Mutational analysis of a minibinder against a PAS domain protein

The target was a PAS domain-containing protein from Alphaproteobacteria, and the binder was a miniprotein of 68 residues.

Target sequence: MTEVRMIFSFPGGPGGSRAATGAGFPAIARVRAYWEGLRAETGQIPLRADLDPRGLAQALDHVFVADRIGTGLLRLRIAGMGLTDLAGLDMKGLPLSCLFLPEARLKLAQSAEQVFTMPAVAEVQLEAERGIGRPGLLARLLLMPLRSGSGGCDLALGCLETSGEMGRSPRRFTVLRSTETRLTIPPISPGPTRDPAPGFAESPAPPPRAPHLRLVHSVD

Starting binder: DDEYEEEYDSNGKKRKIRAKDGNIYLKGVPYSPETVKTLKDLDFEWDKDKKAWVLPAYYFNEYVKPPQ

Predicted structure:
Amino acid sequence: MTEVRMIFSFPGGPGGSRAATGAGFPAIARVRAYWEGLRAETGQIPLRADLDPRGLAQALDHVFVADRIGTGLLRLRIAGMGLTDLAGLDMKGLPLSCLFLPEARLKLAQSAEQVFTMPAVAEVQLEAERGIGRPGLLARLLLMPLRSGSGGCDLALGCLETSGEMGRSPRRFTVLRSTETRLTIPPISPGPTRDPAPGFAESPAPPPRAPHLRLVHSVD
Amino acid sequence: DDEYEEEYDSNGKKRKIRAKDGNIYLKGVPYSPETVKTLKDLDFEWDKDKKAWVLPAYYFNEYVKPPQ
Repeated sequence: MTEVRMIFSFPGGPGGSRAATGAGFPAIARVRAYWEGLRAETGQIPLRADLDPRGLAQALDHVFVADRIGTGLLRLRIAGMGLTDLAGLDMKGLPLSCLFLPEARLKLAQSAEQVFTMPAVAEVQLEAERGIGRPGLLARLLLMPLRSGSGGCDLALGCLETSGEMGRSPRRFTVLRSTETRLTIPPISPGPTRDPAPGFAESPAPPPRAPHLRLVHSVD
Repeated sequence: DDEYEEEYDSNGKKRKIRAKDGNIYLKGVPYSPETVKTLKDLDFEWDKDKKAWVLPAYYFNEYVKPPQ
């Protein structure tokens, strides 16, 4: 069913291209709105722990979570099946740049770094390399920062959605255009100094052995 | 091997991944002609001494240009 192809109304008038509005990329729009909703609740970059896959439901095949493992280098920790289909190889644990032609990896890295350092939301317009069995394929990449449990801005929520026939994997992209939108983060007021949460500072020592090596703990 | 992180793929199989010096090193990928072709198509190169697939990720060194 093709009901999700394009919105039939275009209230924005002649401004902006359809590619710039995301009209042909509904998963991008849904993931962006989800992330913005989380941000609106606190006024801060969302925590990774606040992500709920149920809020992303129909978009999940296009979604990934990545960590920053170097300047401009993102490694996928969670990757929807759509990314694996594009690569022809399970993308979990691999860098996002695998899906990019070598000459495009610099632009990807620059955009990804802006996500963490401005900080910013990045929207990147992509086109896959054509070849035998590899027809024209457009895509949109969305990258948005997340905070880790320590509060650092070193994770990203991403969405990579394609438009067109996928053809034969791997499909590798060039960058047509990248837009980084700076995020305004309210200053965190110095809060009253708080004692550590009672359980955290005095948590019981973890078992000295990894749980997968023992099915039964010792009890004193 | 101590610098490798363990990951589980979507089929639950363990593989090891390490990022160092602008490279990604990958071990534990199941051998098959299709997988090897895919890795090569994604610009991974087999490093015989390290017994790992290596993706050169030097693109983040854009500020250090090769000499003219």

The site centred on a target loop running from G88 to P95, which mixes hydrophobic L89 and L94 with charged D90 and K92. Around it lay the target's strand residues L73 and R75, helical residues including C98, R105, L106 and A109, and a loop bearing P170 and R172. All structures and binding effects were computed, not measured. Each variant was made by mutating the best binder so far, called the parent.

1. The mutation L42->Q was predicted to weaken binding. In the parent, this helix residue lay against target L89, C98, P170 and R172, whereas the variant could not be placed reliably. A polar amide probably suited these largely nonpolar contacts poorly, and leucine was retained.

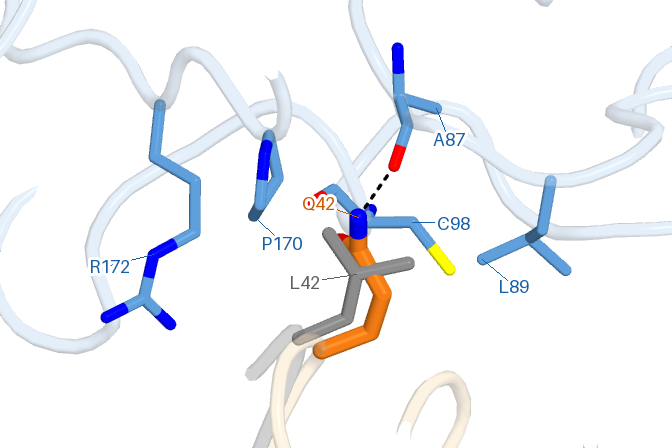
Binder L42->Q, with the old side chain in gray, the new one in orange, and target L89, C98, P170 and R172 in blue. Here and below, any dashes link polar atoms that lie close in one sampled model; only those that persist from model to model count as bonds in the text.

2. When the binder took on L26->E and Y59->F, its predicted engagement was impaired, and the parent stood. L26 had touched target L94, and Y59 had hydrogen-bonded to target S97. The variant gave no dependable pose. Either placing a charge against leucine or removing the hydroxyl could have been responsible.

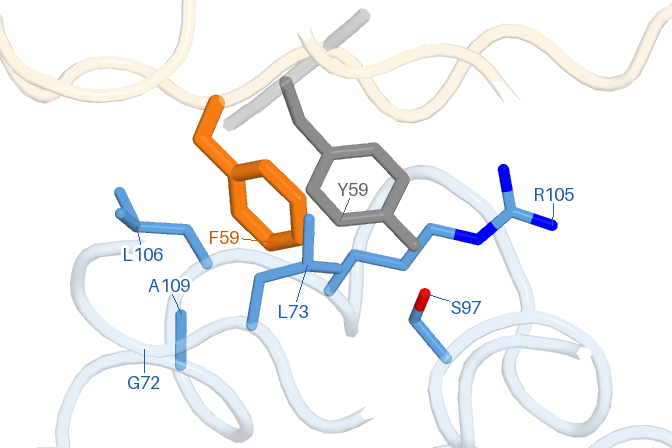
Binder Y59->F beside target S97, R105, L106 and A109.

3. Next came I17->E, which worsened modelled binding and was discarded. Isoleucine had rested against target R75 and G93. Although glutamate might in principle pair with that arginine, no convincing complex emerged, suggesting that nonpolar packing mattered more at this strand position.

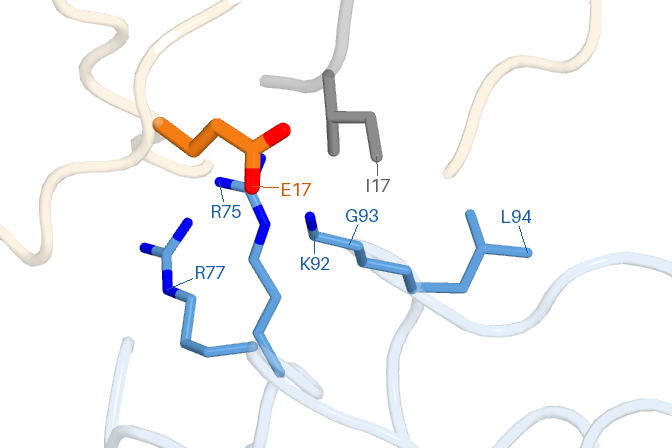
Binder I17->E, laid onto the parent's pose, near target R75, R77, G93 and L94.

4. The E7->F variant was predicted to bind better and became the parent. This first-strand position gave up a salt bridge to target R77 and laid a ring against target K92 and G93. The pose shifted, bringing binder F44 onto target L94 and drawing binder I17 away from target R75. An uncharged side chain apparently suited this spot better than the acid.

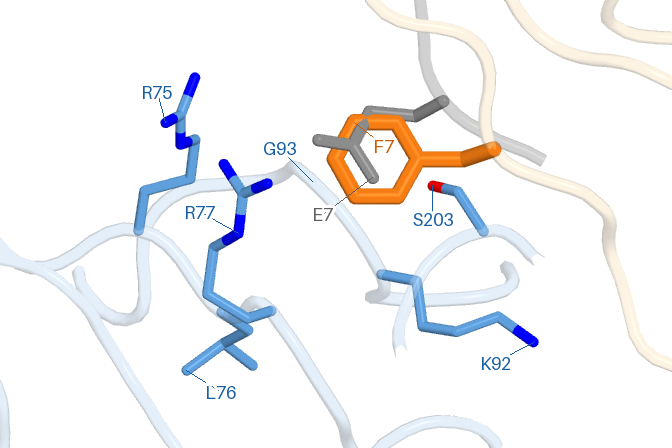
Binder E7->F with target R75, R77, K92 and G93.

5. With L42->V, the binder was computed to bind more strongly, and the mutation was kept. In this parent, leucine touched target L89 and P170; valine held both and added C98. Binder I17 also reached target I69 as the pose moved, although binder E5 and D9 approached target acids. The smaller hydrophobic side chain may have let the helix settle more favorably.

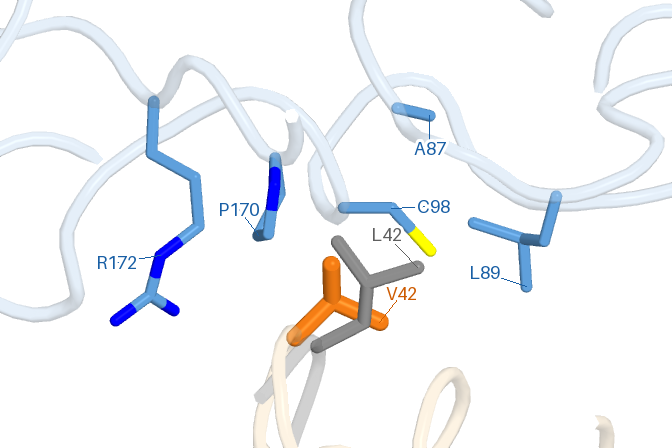
Binder L42->V among target L89, C98, P170 and R172.

6. When E5->D and V42->L were introduced, predicted engagement was greatly impaired, and neither was kept. The shorter D5 still paired with target R75, and L42 added target R172 to valine's contacts. However, the binder shifted and lost packing between its I17, D43 and F44 and target I69, R105 and P95, respectively. Those losses may explain the decline, but neither mutation could be blamed alone.

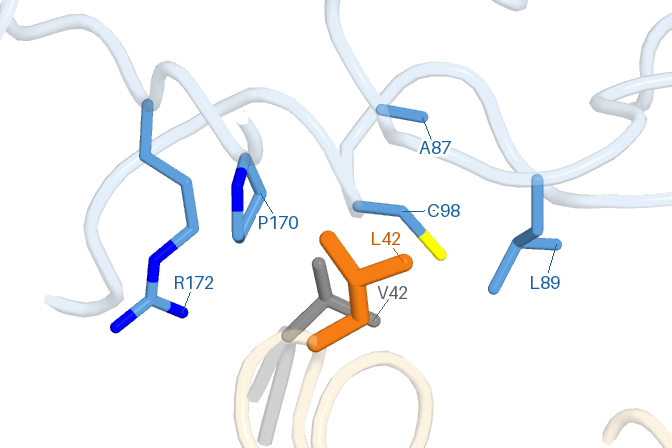
Binder V42->L near target L89, C98, P170 and R172.

7. The next pair, D43->Y and E62->Y, sharply worsened modelled binding and was rejected. D43 had formed salt bridges with target R105 and R172, while E62 had only grazed target L106. No reliable pose was found for the variant. Losing an acid between two arginines was a plausible cause, though the bulk of either tyrosine may have contributed.

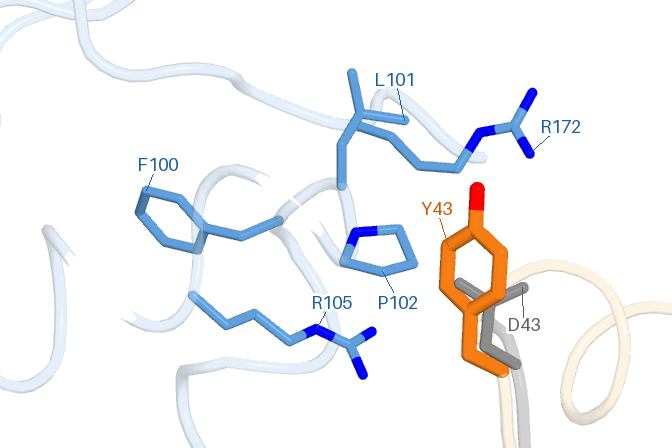
Binder D43->Y with target P102, R105 and R172.

8. The variant combining T35->M, V42->L and E62->P was predicted to bind better and replaced the parent. M35 reached target L89, where threonine had made no lasting contact, and P62 nestled against target R105, L106 and A109. In the shifted pose, position 42 exchanged target C98 for R172. Since leucine had earlier ranked below valine, the new nonpolar contacts at 35 and 62 were the likelier source of the gain, although neither was tested alone.

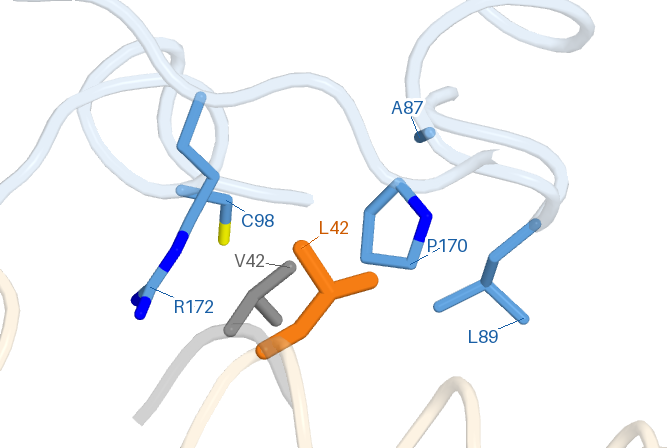
Binder V42->L alongside target A87, L89, C98, P170 and R172.

9. Evaluated together, R15->Y and Y59->Q gave stronger predicted binding, and both were carried forward. Arginine had simply leaned on target D90; tyrosine kept that contact and hydrogen-bonded to both D90 and the backbone of target K92. Q59 preserved a backbone hydrogen bond to target R105, and binder Y63 gained contact with target A109. The added bonds offered a reasonable explanation, but the two mutations were not separated.

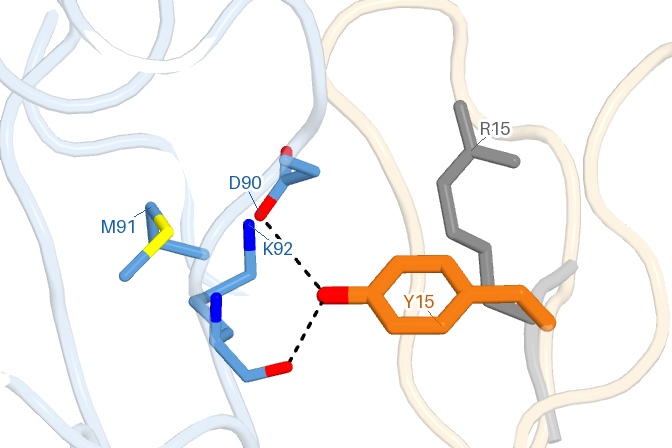
Binder R15->Y beside target D90, M91 and K92.

10. When the binder took on F7->E and Y58->D, its expected engagement fell steeply, and the parent was retained. E7 made no stable contact where the ring had covered target K92 and G93, while position 58 only skimmed target R105 in either form. The first strand made new contacts through Y4 and E6 but lost those of E5, Y8 and D9. This disruption was consistent with the earlier preference against glutamate at position 7.

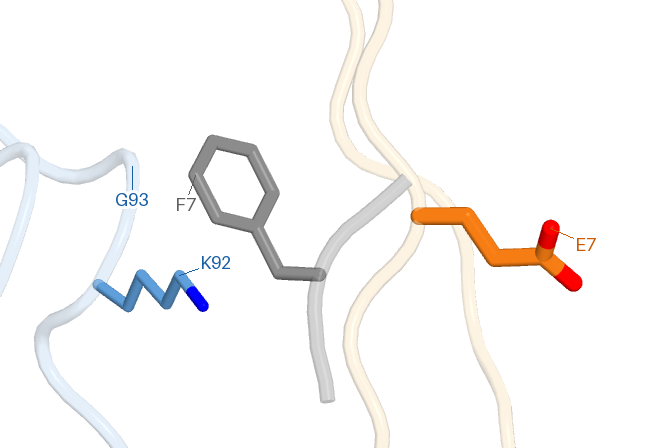
Binder F7->E next to target K92 and G93.

11. The combination of L39->P, D43->G and Y63->F made modelled binding much worse and was discarded. P39 scarcely reached target L89, and G43 lost the salt bridge to target R172, whereas F63 kept tyrosine's contacts with target T71, L106 and A109. Binder M35 also left target L89. Proline may have distorted the helix, compounding the loss of the acid.

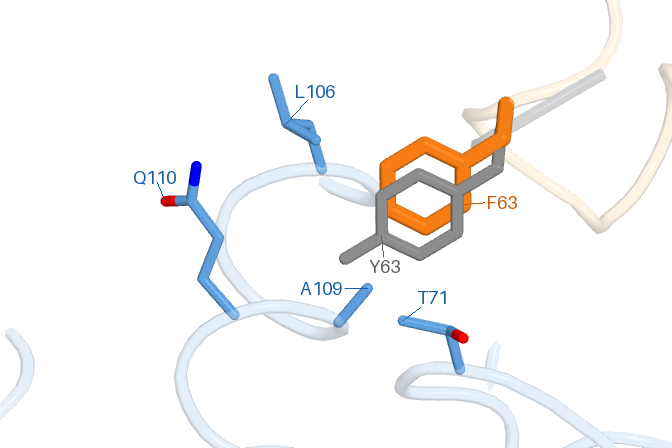
Binder Y63->F among target T71, L106, A109 and Q110.

12. The T38->I variant showed no clear predicted gain or loss, so threonine stayed. Both side chains are beta-branched, and both rested on target G88. Exchanging the hydroxyl for extra hydrocarbon brought no new partner, which probably explained the indifference.

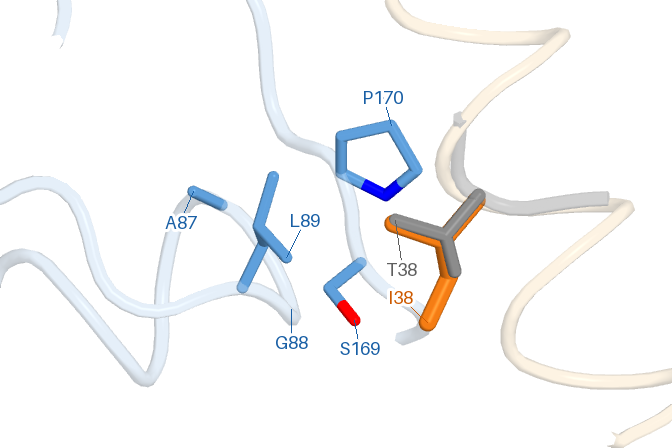
Binder T38->I near target G88, L89 and P170.

13. A binder carrying Y8->F, K37->L and D41->S was computed to bind about as strongly as the parent, which was kept. F8 retained the backbone hydrogen bond to target K92. L37 removed a positive charge near target R168, while S41 surrendered a salt bridge to target R134 but still contacted P170 and R172. These electrostatic changes may have cancelled, or each may have mattered little.

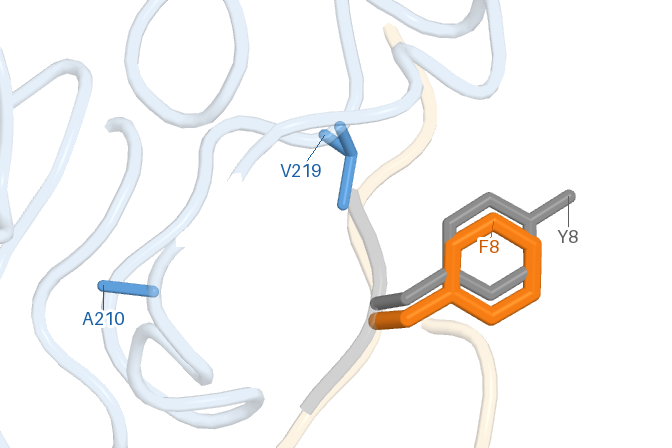
Binder Y8->F with target A210 and V219.

14. When Y8->H was introduced, predicted engagement was essentially preserved, and the parent was unchanged. Histidine made the same hydrogen bond to target K92 as tyrosine and phenylalanine had. Because that bond used the binder's backbone, the choice of ring probably counted for little.

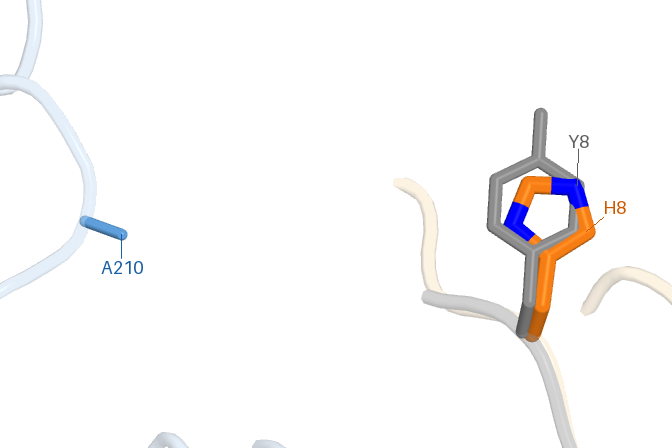
Binder Y8->H with target A210.

15. Next came F7->Y, N11->D and Q59->K, which left modelled binding about the same and were not adopted. Y7 kept the packing against target K92 and G93 and added a hydrogen bond to target R77. Position 11 remained without a regular partner, and K59 held the backbone bond to target R105. The extra hydrogen bond brought no evident benefit in this combination.

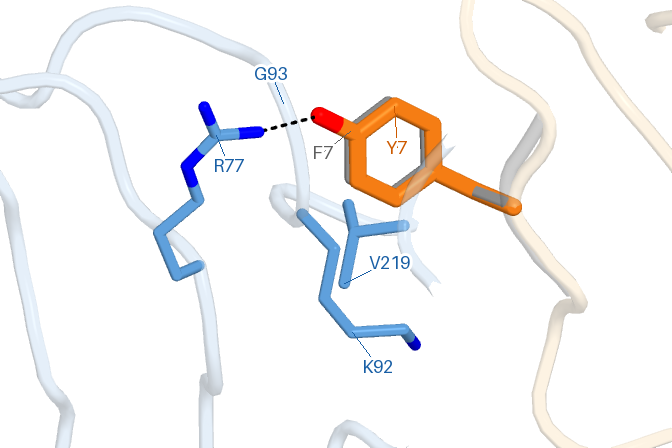
Binder F7->Y beside target R77, K92 and G93.

16. The variant with F7->N and F60->S was predicted to roughly match the parent and did not replace it. N7 lay against target D90 and K92 and hydrogen-bonded to the latter's backbone, while neighbouring strand residues changed partners. S60 kept phenylalanine's contact with target P95 and its backbone bond to target S97. Neither position, it seemed, strictly required an aromatic ring.

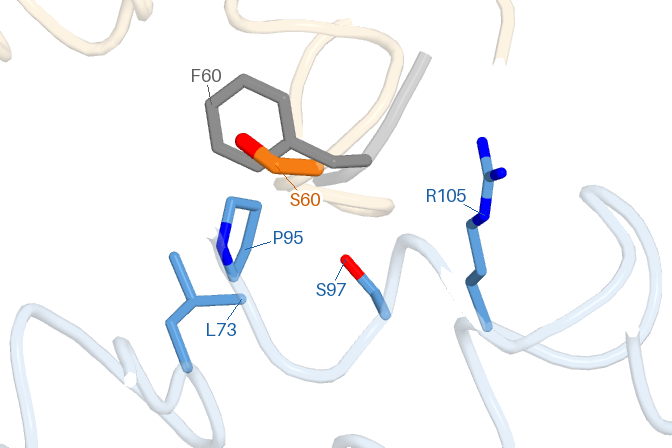
Binder F60->S near target L73, P95, S97 and R105.

17. Evaluated together, Y15->K, Q59->Y and F60->W gave weaker predicted binding and were dropped. K15 formed a salt bridge with target D90 and bonded to the backbone there and at K92. Y59 kept the backbone bond to target R105, and W60 added packing against target I69 and L73. Binder P62 lost contact with target A109, but given the gains, the contacts did not readily explain the result.

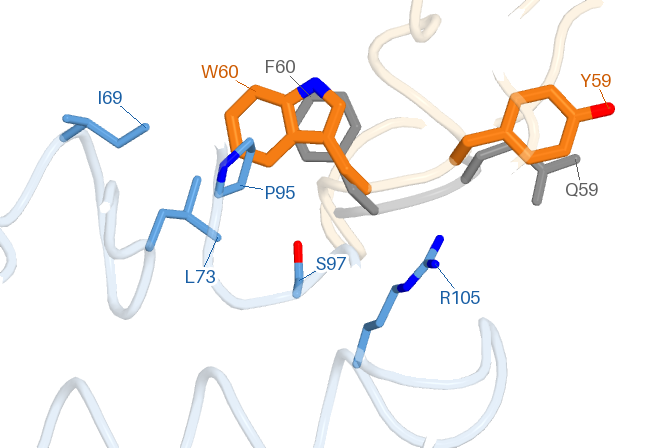
Binder F60->W and Q59->Y with target I69, L73, P95, S97 and R105.

The best design was variant 9, which was predicted to bind far better than the starting binder. It carried E7->F, R15->Y, T35->M, Y59->Q and E62->P, with position 42 restored to leucine.

Final binder: DDEYEEFYDSNGKKYKIRAKDGNIYLKGVPYSPEMVKTLKDLDFEWDKDKKAWVLPAYQFNPYVKPPQ

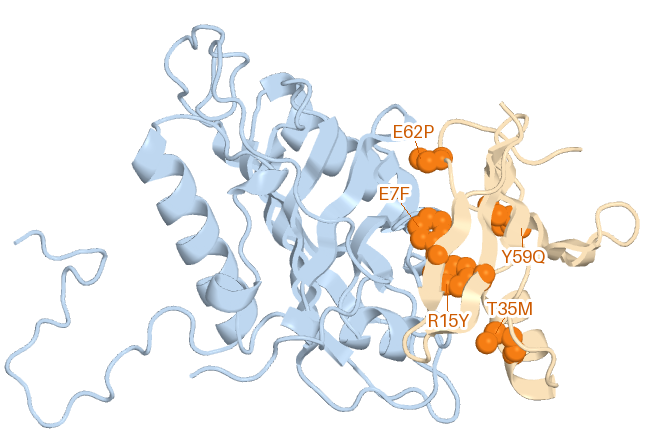
The final complex, with the target in pale blue, the binder in pale orange, and side chains that differ from the start as orange spheres.

Overall, the predictions favored a binder whose strands and helix both engaged the target's central loop. On the strands, they favored an uncharged residue at position 7 against target K92: phenylalanine, with tyrosine or asparagine tolerated in combinations. The best design also had Y15 hydrogen-bonding to target D90 and K92, and nonpolar I17 against target G93 and L94. On the helix, it placed M35 and L39 against target L89 and a hydrophobic residue at 42 against target P170, with leucine or valine serving according to context. In the binder's loops, acidic D43 paired with target R172, while P62 and Y63 covered target L106 and A109.

Binder positions 8 and 38 accepted the substitutions tried, and extra contacts alone did not ensure better predicted binding. The predictions argued against glutamate at 7 or 17 and glutamine at 42. Less certainly, because these mutations came with others, they also disfavored an acid at 26, proline at helix position 39 and removal of the acid at 43.